The target is a DUF4364 domain-containing protein from Bacillota, possibly just one domain of the full protein.

Target sequence: MEQNQLTLYKLMILYLIGKVDFPLSNSQVSEFIIEKGYTNYFNVQRAFHELEEEEMLRIKTIRNMSHYSLTEEGKEAIDMFEYQIPNSIKEDIDQFLDEKEYELRKETDLEADFFPAKRDEYTVHLSIKEKDSLLLELNLNVVSREQAVHICDHWNQMHSEIYSTLIQKLLFDDPQS

Its site combines a strand, running from S133 to V142, with neighbouring helices. One helix presents the polar E146, Q147 and H150, and another the hydrophobic Y163, L166, I167, L170 and L171. The binder is a 71-residue minibinder.

Starting sequence: NEELSEENRLLSMSIRLRLPEDDDDDEPEYLEPTFRPEYKGDDFYSRNEYEYRGKRLIFILSKDGLEIYVE

Co-folded model of the target and the binder:
Amino acid sequence: MEQNQLTLYKLMILYLIGKVDFPLSNSQVSEFIIEKGYTNYFNVQRAFHELEEEEMLRIKTIRNMSHYSLTEEGKEAIDMFEYQIPNSIKEDIDQFLDEKEYELRKETDLEADFFPAKRDEYTVHLSIKEKDSLLLELNLNVVSREQAVHICDHWNQMHSEIYSTLIQKLLFDDPQS
Amino acid sequence: NEELSEENRLLSMSIRLRLPEDDDDDEPEYLEPTFRPEYKGDDFYSRNEYEYRGKRLIFILSKDGLEIYVE
Repeated sequence: MEQNQLTLYKLMILYLIGKVDFPLSNSQVSEFIIEKGYTNYFNVQRAFHELEEEEMLRIKTIRNMSHYSLTEEGKEAIDMFEYQIPNSIKEDIDQFLDEKEYELRKETDLEADFFPAKRDEYTVHLSIKEKDSLLLELNLNVVSREQAVHICDHWNQMHSEIYSTLIQKLLFDDPQS
Repeated sequence: NEELSEENRLLSMSIRLRLPEDDDDDEPEYLEPTFRPEYKGDDFYSRNEYEYRGKRLIFILSKDGLEIYVE
């Protein structure tokens, strides 16, 4: 594999991850690059591996699923070398994010739905899953559609804090401090 | 009588939880509810209490989101 091509793939990964304010998984990034036909799976994985070895990516592992954001070194690298990315590729990335950011944000194993139950009553279903394993499930009855929508809209922001709070309080009790 | 029974189901919450230390059972555990008045006001949608592993869990759902207290 040519060194210039691998460098380009590494910059594309940094650019894509740096354009959003939430961590992205390897598959979310890889699927975009592969579907556009820029390269193949093995080259993308090698680029990821080198970025990890160079400490350009911060890895958050949430229940055995790796998610990536940029380190300060990664931010500096893309700021310095972004000009090496052809504009057509940056336009492809920007368009992808304009179309898919909401779906990418929701692809972590989260469910937030509501259904009519009885007259003026709604059931809100909230869940967190990891690899088909249910970690937390909440079913709430509420008395307005507005309450149901509000809860569902905030679930993406609150879910990890809620689960982390439960784990800390129930398993790692802090009796004194 | 039955009308009151149906109204008493409003604002209920059920919770299933699986902790990382749980064995290979795989099935999340239902938390056992304790008796709780459900309350609904302008800024407060519901309050639910459970007992789990010797602790009291309090879930407060409001316009600001879901808050959890463990005592």

Every structure here is a model, and every effect on binding is predicted from such models rather than measured. Each mutant is made from the baseline, the best design so far, and compared with it. Swapped positions always belong to the binder.

What does S14→A/R53→I do? S14 pairs its backbone with target N139, while R53, in a loop, grazes target L171.

Prediction: The mutant ranks much worse and has no reliable pose. Alanine can make the same backbone bonds, so the contacts do not explain this.

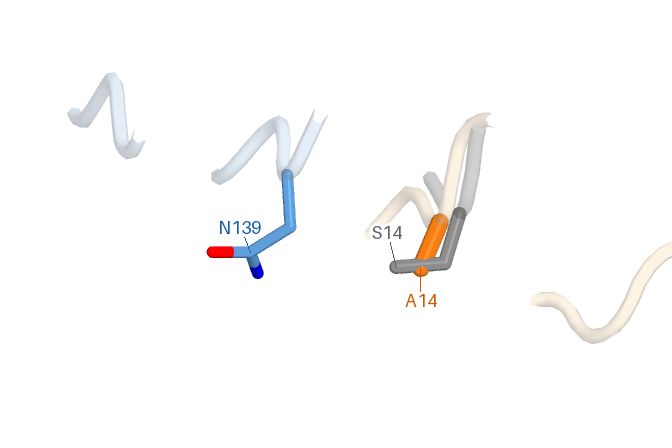
S14→A beside target N139, with the old side chain gray, the new one orange and the target blue. Throughout, dashed lines are the polar contacts of just the one model drawn; the text goes by what most predictions agree on, which may be fewer bonds.

How about L10→F/L17→M/Y45→K? Loop residue L10 rests on target E121 and V143, strand residue L17 on target Y163 and L166, and Y45 on target Q147.

Prediction: Predicted affinity is lower, and the pose becomes uncertain. Reshaping several packing side chains at once may spoil the fit, but none can be singled out.

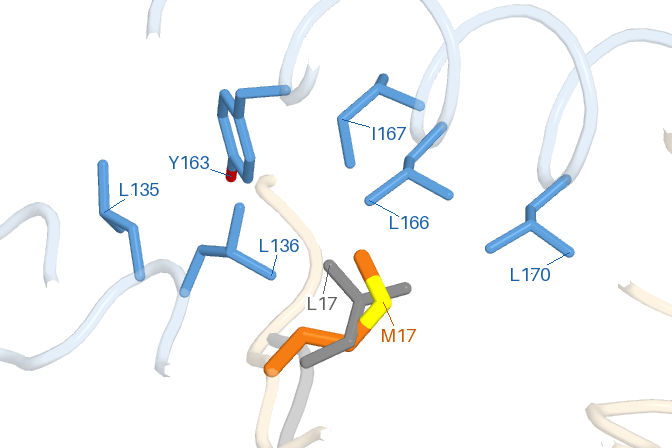
L17→M among target L136, Y163, L166, I167 and L170.

What follows from E2→Y/R9→P, both in the N-terminal loop? E2 has no lasting partner. R9 hydrogen-bonds through its backbone to target N141 and lies near the positive target K118.

Prediction: The modelled interface improves, and both swaps enter the baseline. In a shifted pose, Y2 lies against target E146, Q147 and H150, its backbone bonding to Q147, and P9 rests on target V143. Binder N1 and N8 gain backbone bonds to target E146 and Q147, respectively, and L10 moves onto target L140. The aromatic ring probably anchors the loop, while proline may stiffen it and removes a charge repulsion.

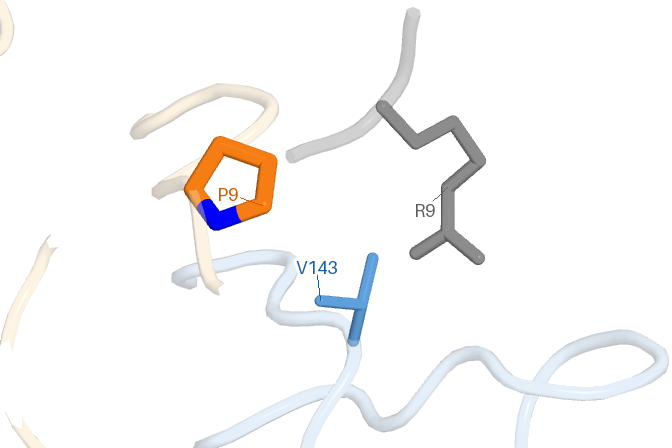
R9→P near target V143, with the old binder superimposed on the new pose.

Where does N1→Y/R16→T lead? N1 has its backbone bond to target E146. Strand residue R16 touches target L134 and meets target E137 through both backbone pairing and a salt bridge.

Prediction: This mutant ranks worse. T16 keeps the pairing but not the salt bridge, Y1 finds no stable partner, and Y2 leaves target Q147 and H150. Loosening of the N-terminal loop may be the cost.

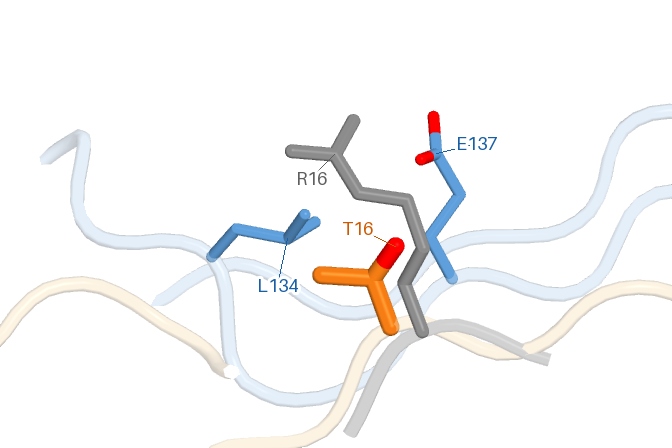
R16→T with target L134 and E137.

What happens with L11→F/R18→E, both on the first strand? L11 contacts target E121, N141 and V143 and pairs with N141. R18 pairs with target L135 and hydrogen-bonds to target S133, L134 and Y163.

Prediction: The modelled interface deteriorates sharply, leaving no dependable pose. Glutamate cannot replace arginine's side-chain hydrogen-bond donors, and phenylalanine may fit poorly in leucine's place.

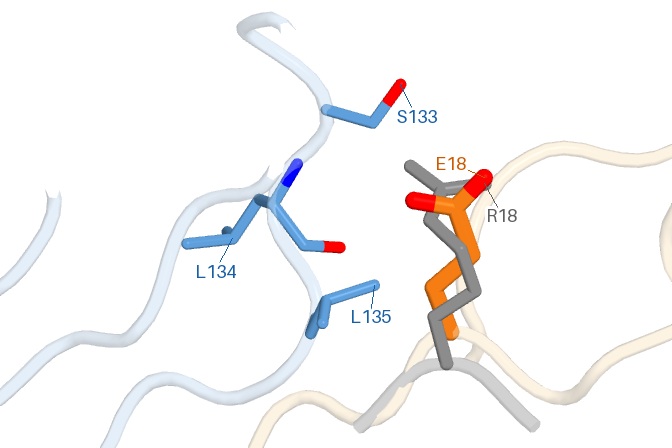
R18→E with target S133, L134 and L135.

And I68→T/E71→L? I68, on the binder's last strand, sits against target T165 and L166, while E71 only brushes target P175.

Prediction: Predicted affinity is far lower, with no convincing pose. A smaller, polar threonine plausibly covers the target helix less well, though E71→L may contribute.

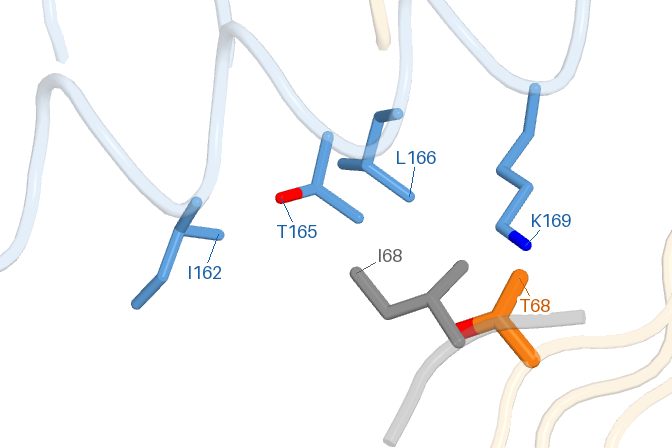
I68→T facing target I162, T165, L166 and K169.

How does L19→F/Y52→M fare? Both are strand residues, L19 touching target L170 and L171, and Y52 touching target L170.

Prediction: It ranks worse. Both replacements keep those partners, and binder L17 and L57 add hydrophobic contacts, yet N1 and Y2 lose their bonds to target E146 and Q147. Extra packing here apparently does not make up for a looser N-terminus.

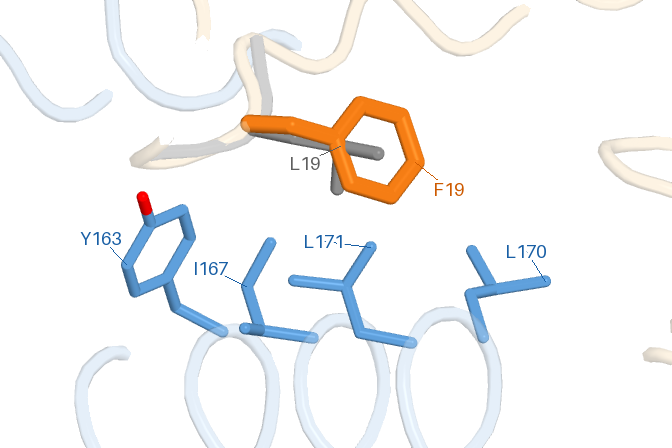
L19→F beside target Y163, I167, L170 and L171.

What comes of L11→K/I68→Q? L11 covers target E121, N141 and V143, and I68 covers target T165 and L166.

Prediction: The mutant ranks far worse, and no pose is trustworthy. Even with target E121 nearby to attract lysine, giving up hydrophobic packing at both positions seems costly.

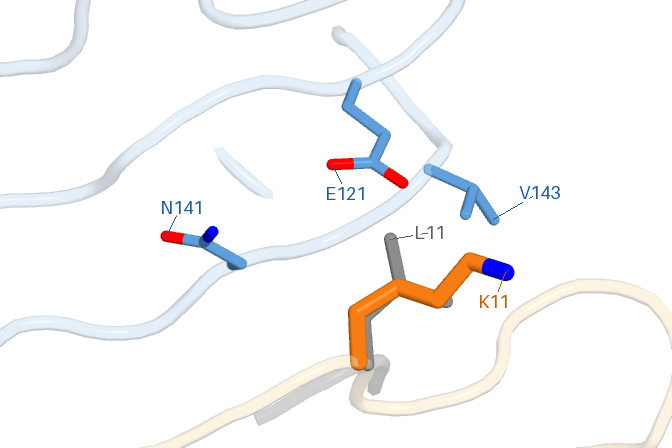
L11→K near target E121, N141 and V143.

What about Y2→K/P9→L/R16→Y? Y2 lies on target E146, Q147 and H150, P9 on target V143, and R16 forms the salt bridge to target E137.

Prediction: Predicted affinity is lower. K2 has no steady contact, L9 merely skims the target, and binder N1 and N8 lose their bonds. Y16 still pairs with target E137, without a salt bridge. The loop has probably lost its anchor.

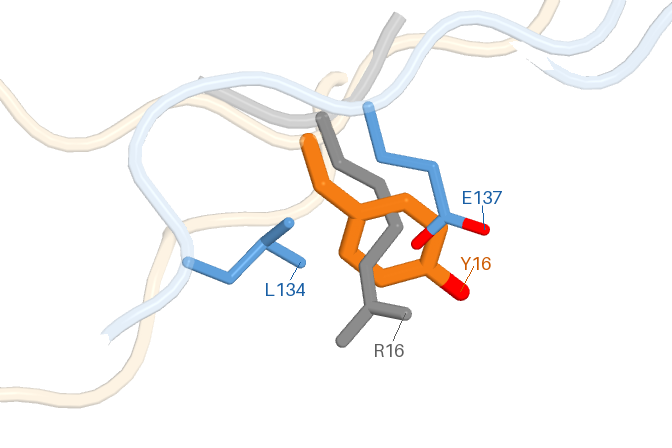
R16→Y with target L134 and E137.

How does Y2→L/L11→Y/E21→F compare? Y2 holds the target helix around Q147, L11 pairs with target N141, and loop residue E21 touches target L171.

Prediction: The modelled interface deteriorates. F21 contacts target L171 and F172, but L2 is unattached and Y11 only grazes target N141 and V143. Hydrophobicity alone seems insufficient at position 2, and a ring seems ill-suited to position 11.

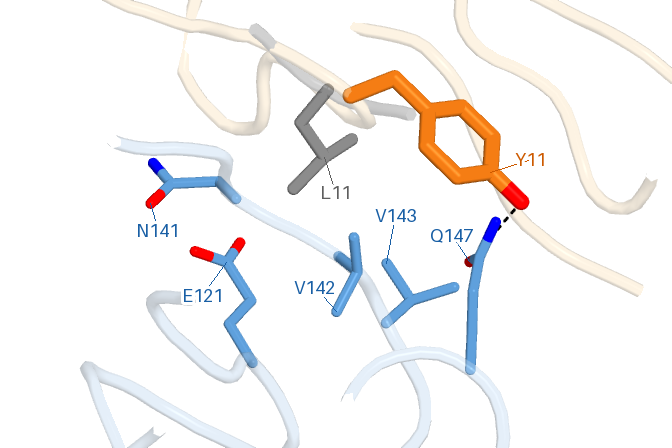
L11→Y near target E121, N141, V143 and Q147.

What is the effect of P9→F/E71→R? P9 rests on target V143, and E71 lightly touches target P175.

Prediction: This pair ranks worse. The pose shifts as F9 pairs with target V143 and also reaches target S144 and Q147, while R71 has no stable partner. Y2 loses target Q147, so the two rings may compete for that surface.

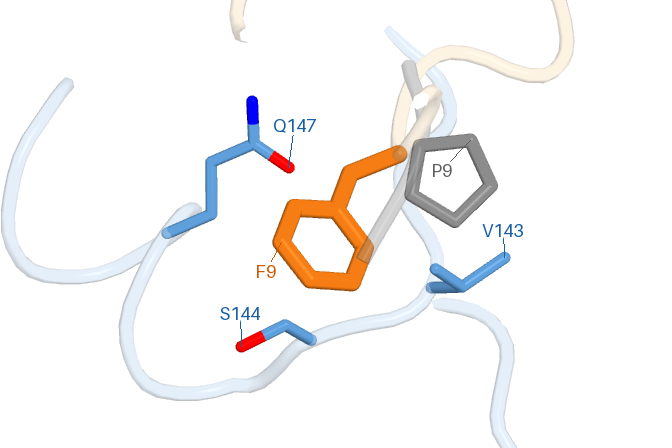
P9→F against target V143, S144 and Q147.

Where does N8→D/R16→I leave things? N8 bonds through its backbone to target Q147, and R16 engages target L134 and E137.

Prediction: Predicted affinity is much lower, and the pose is unreliable. Both swaps make the binder more negative against a site containing E137 and E146. Other R16 replacements keep a pose, so the lost salt bridge is unlikely to be the whole cause.

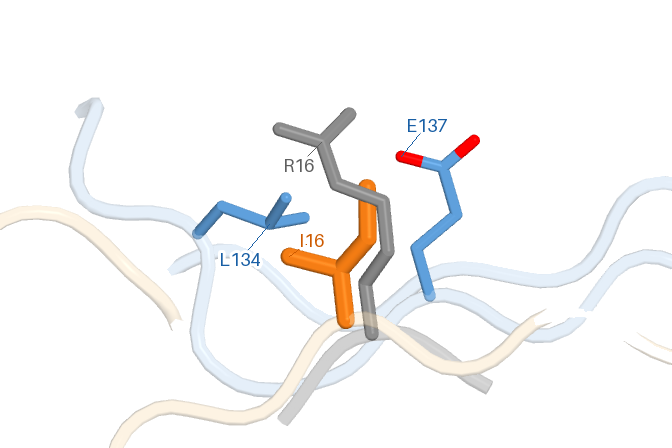
R16→I with target L134 and E137.

What does E7→R/S14→D bring? E7, in the loop, barely reaches target V143, and S14 pairs with target N139.

Prediction: The modelled interface deteriorates. D14 keeps the pairing. R7 forms a salt bridge with target D120 but also approaches the positive target R119, and N1 and Y2 lose their bonds. The new attraction may draw the loop out of place.

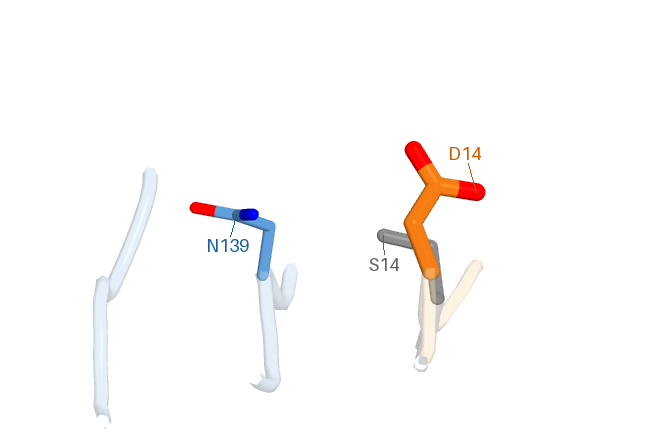
S14→D beside target N139.

And L11→A/S14→D? L11 packs against target E121, N141 and V143, and S14 pairs with target N139.

Prediction: The mutant ranks worse, in a shifted pose. D14 still pairs, but A11 scarcely touches target N141, and Y2 lets go of target Q147. Alanine is probably too small to replace leucine, although aspartate may share the blame.

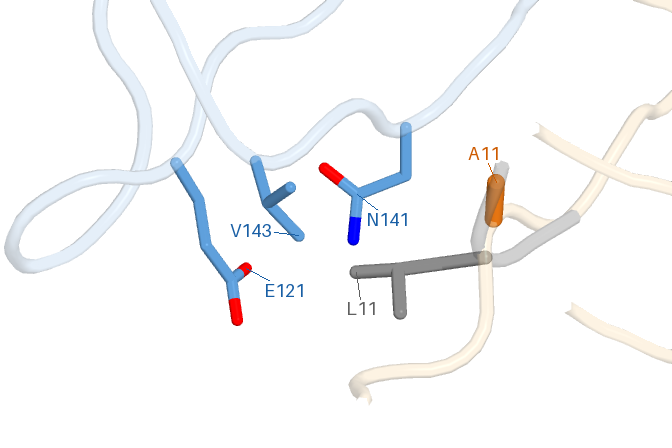
L11→A near target E121, N141 and V143.

What results from L4→I/P9→R/M13→Y? L4 brushes target Q147, P9 sits on target V143, and strand residue M13 sits on target L140.

Prediction: The modelled interface deteriorates greatly, with no credible pose. Arginine may restore the repulsion from target K118, and tyrosine may crowd target L140, but their effects cannot be separated.

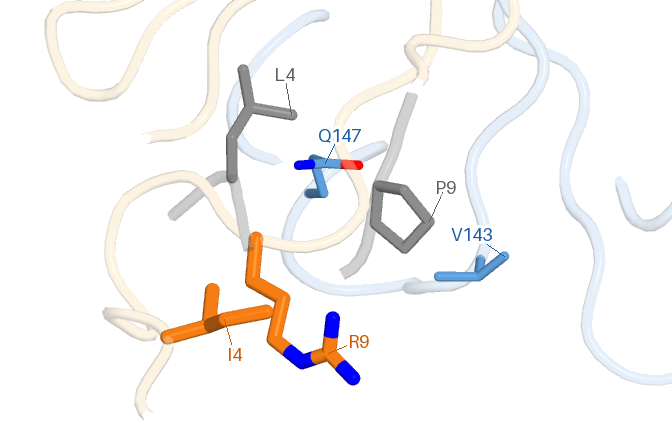
P9→R and L4→I near target V143 and Q147, with the mutant superimposed on the earlier design's pose.

How does N1→G/E21→P/P33→L turn out? N1 has a backbone bond to target E146, E21 touches target L171, and P33, on the second strand, has no lasting target contact.

Prediction: Predicted affinity is much higher, and this becomes the baseline. None of the new residues holds a steady target contact, and the R16 salt bridge to target E137 disappears. Meanwhile binder L17 gains target L136 and I167, and Y30 bonds to the backbone of target L134. The benefit may be indirect, with proline stiffening its loop or leucine regularising its strand.

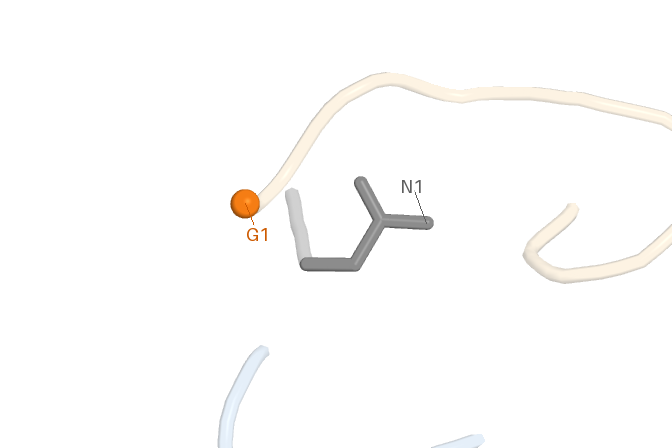
N1→G, with the old binder superimposed on the new pose and no target residue close enough to show.

What happens with Y30→S/L57→H, both on strands? Y30 packs against target L134 and bonds to its backbone, and L57 lies on target L170.

Prediction: The mutant ranks better, and both swaps are kept. S30 has no steady partner, while H57 stays on target L170. Binder N8 now hydrogen-bonds to target Q147, and Y52 reaches target L171. The binder may settle more favorably, but the contacts do not show which swap helps.

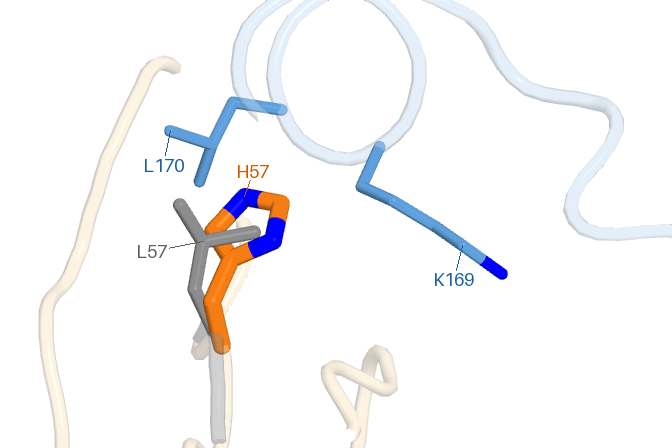
L57→H beside target K169 and L170.

What does L10→N/F59→H do? L10 packs against target L140, and strand residue F59 against target L170.

Prediction: Predicted affinity is far lower, and no pose is dependable. Both swaps put polar groups against target leucines, which probably weakens the hydrophobic packing.

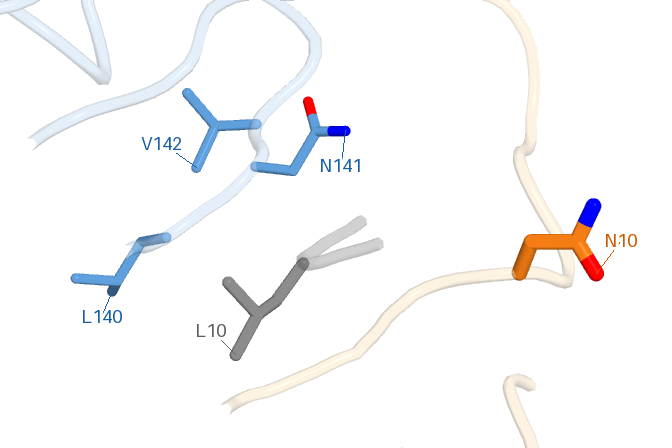
L10→N near target L140, N141 and V142, with the mutant superimposed on the earlier design's pose.

The best design overall carries N1→G/E2→Y/R9→P/E21→P/Y30→S/P33→L/L57→H. It ranks far better than the start, and its interface is predicted with confidence.

Final sequence: GYELSEENPLLSMSIRLRLPPDDDDDEPESLELTFRPEYKGDDFYSRNEYEYRGKRHIFILSKDGLEIYVE

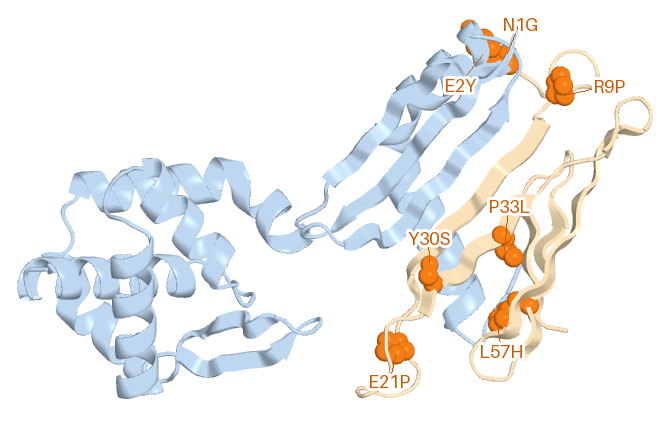
The final complex, with the target pale blue, the binder pale orange and side chains changed from the start as orange spheres.

The predictions favor a binder strand, L11 to R18, that pairs with target N141, N139, E137 and L135. Along it they favor leucine at 11, hydrophobic side chains at 13, 15 and 17 facing target L140, L138, L136 and Y163, and arginine at 18 near target S133. Ahead of it, they favor tyrosine at 2 on target E146, Q147 and H150, proline at 9 on target V143, and leucine at 10 on target L140. The target helix from K169 to L171 is best covered by rings or hydrophobic side chains, as with binder P20, Y52, H57, F59 and I68.

Because swaps always come in groups, the cautions are tentative. The predictions disfavor polar residues at 10, 59 and 68, aromatic, charged or tiny ones at 11, and new contacts gained at the expense of Y2. The bond from position 1 and the salt bridge from position 16 both appear dispensable.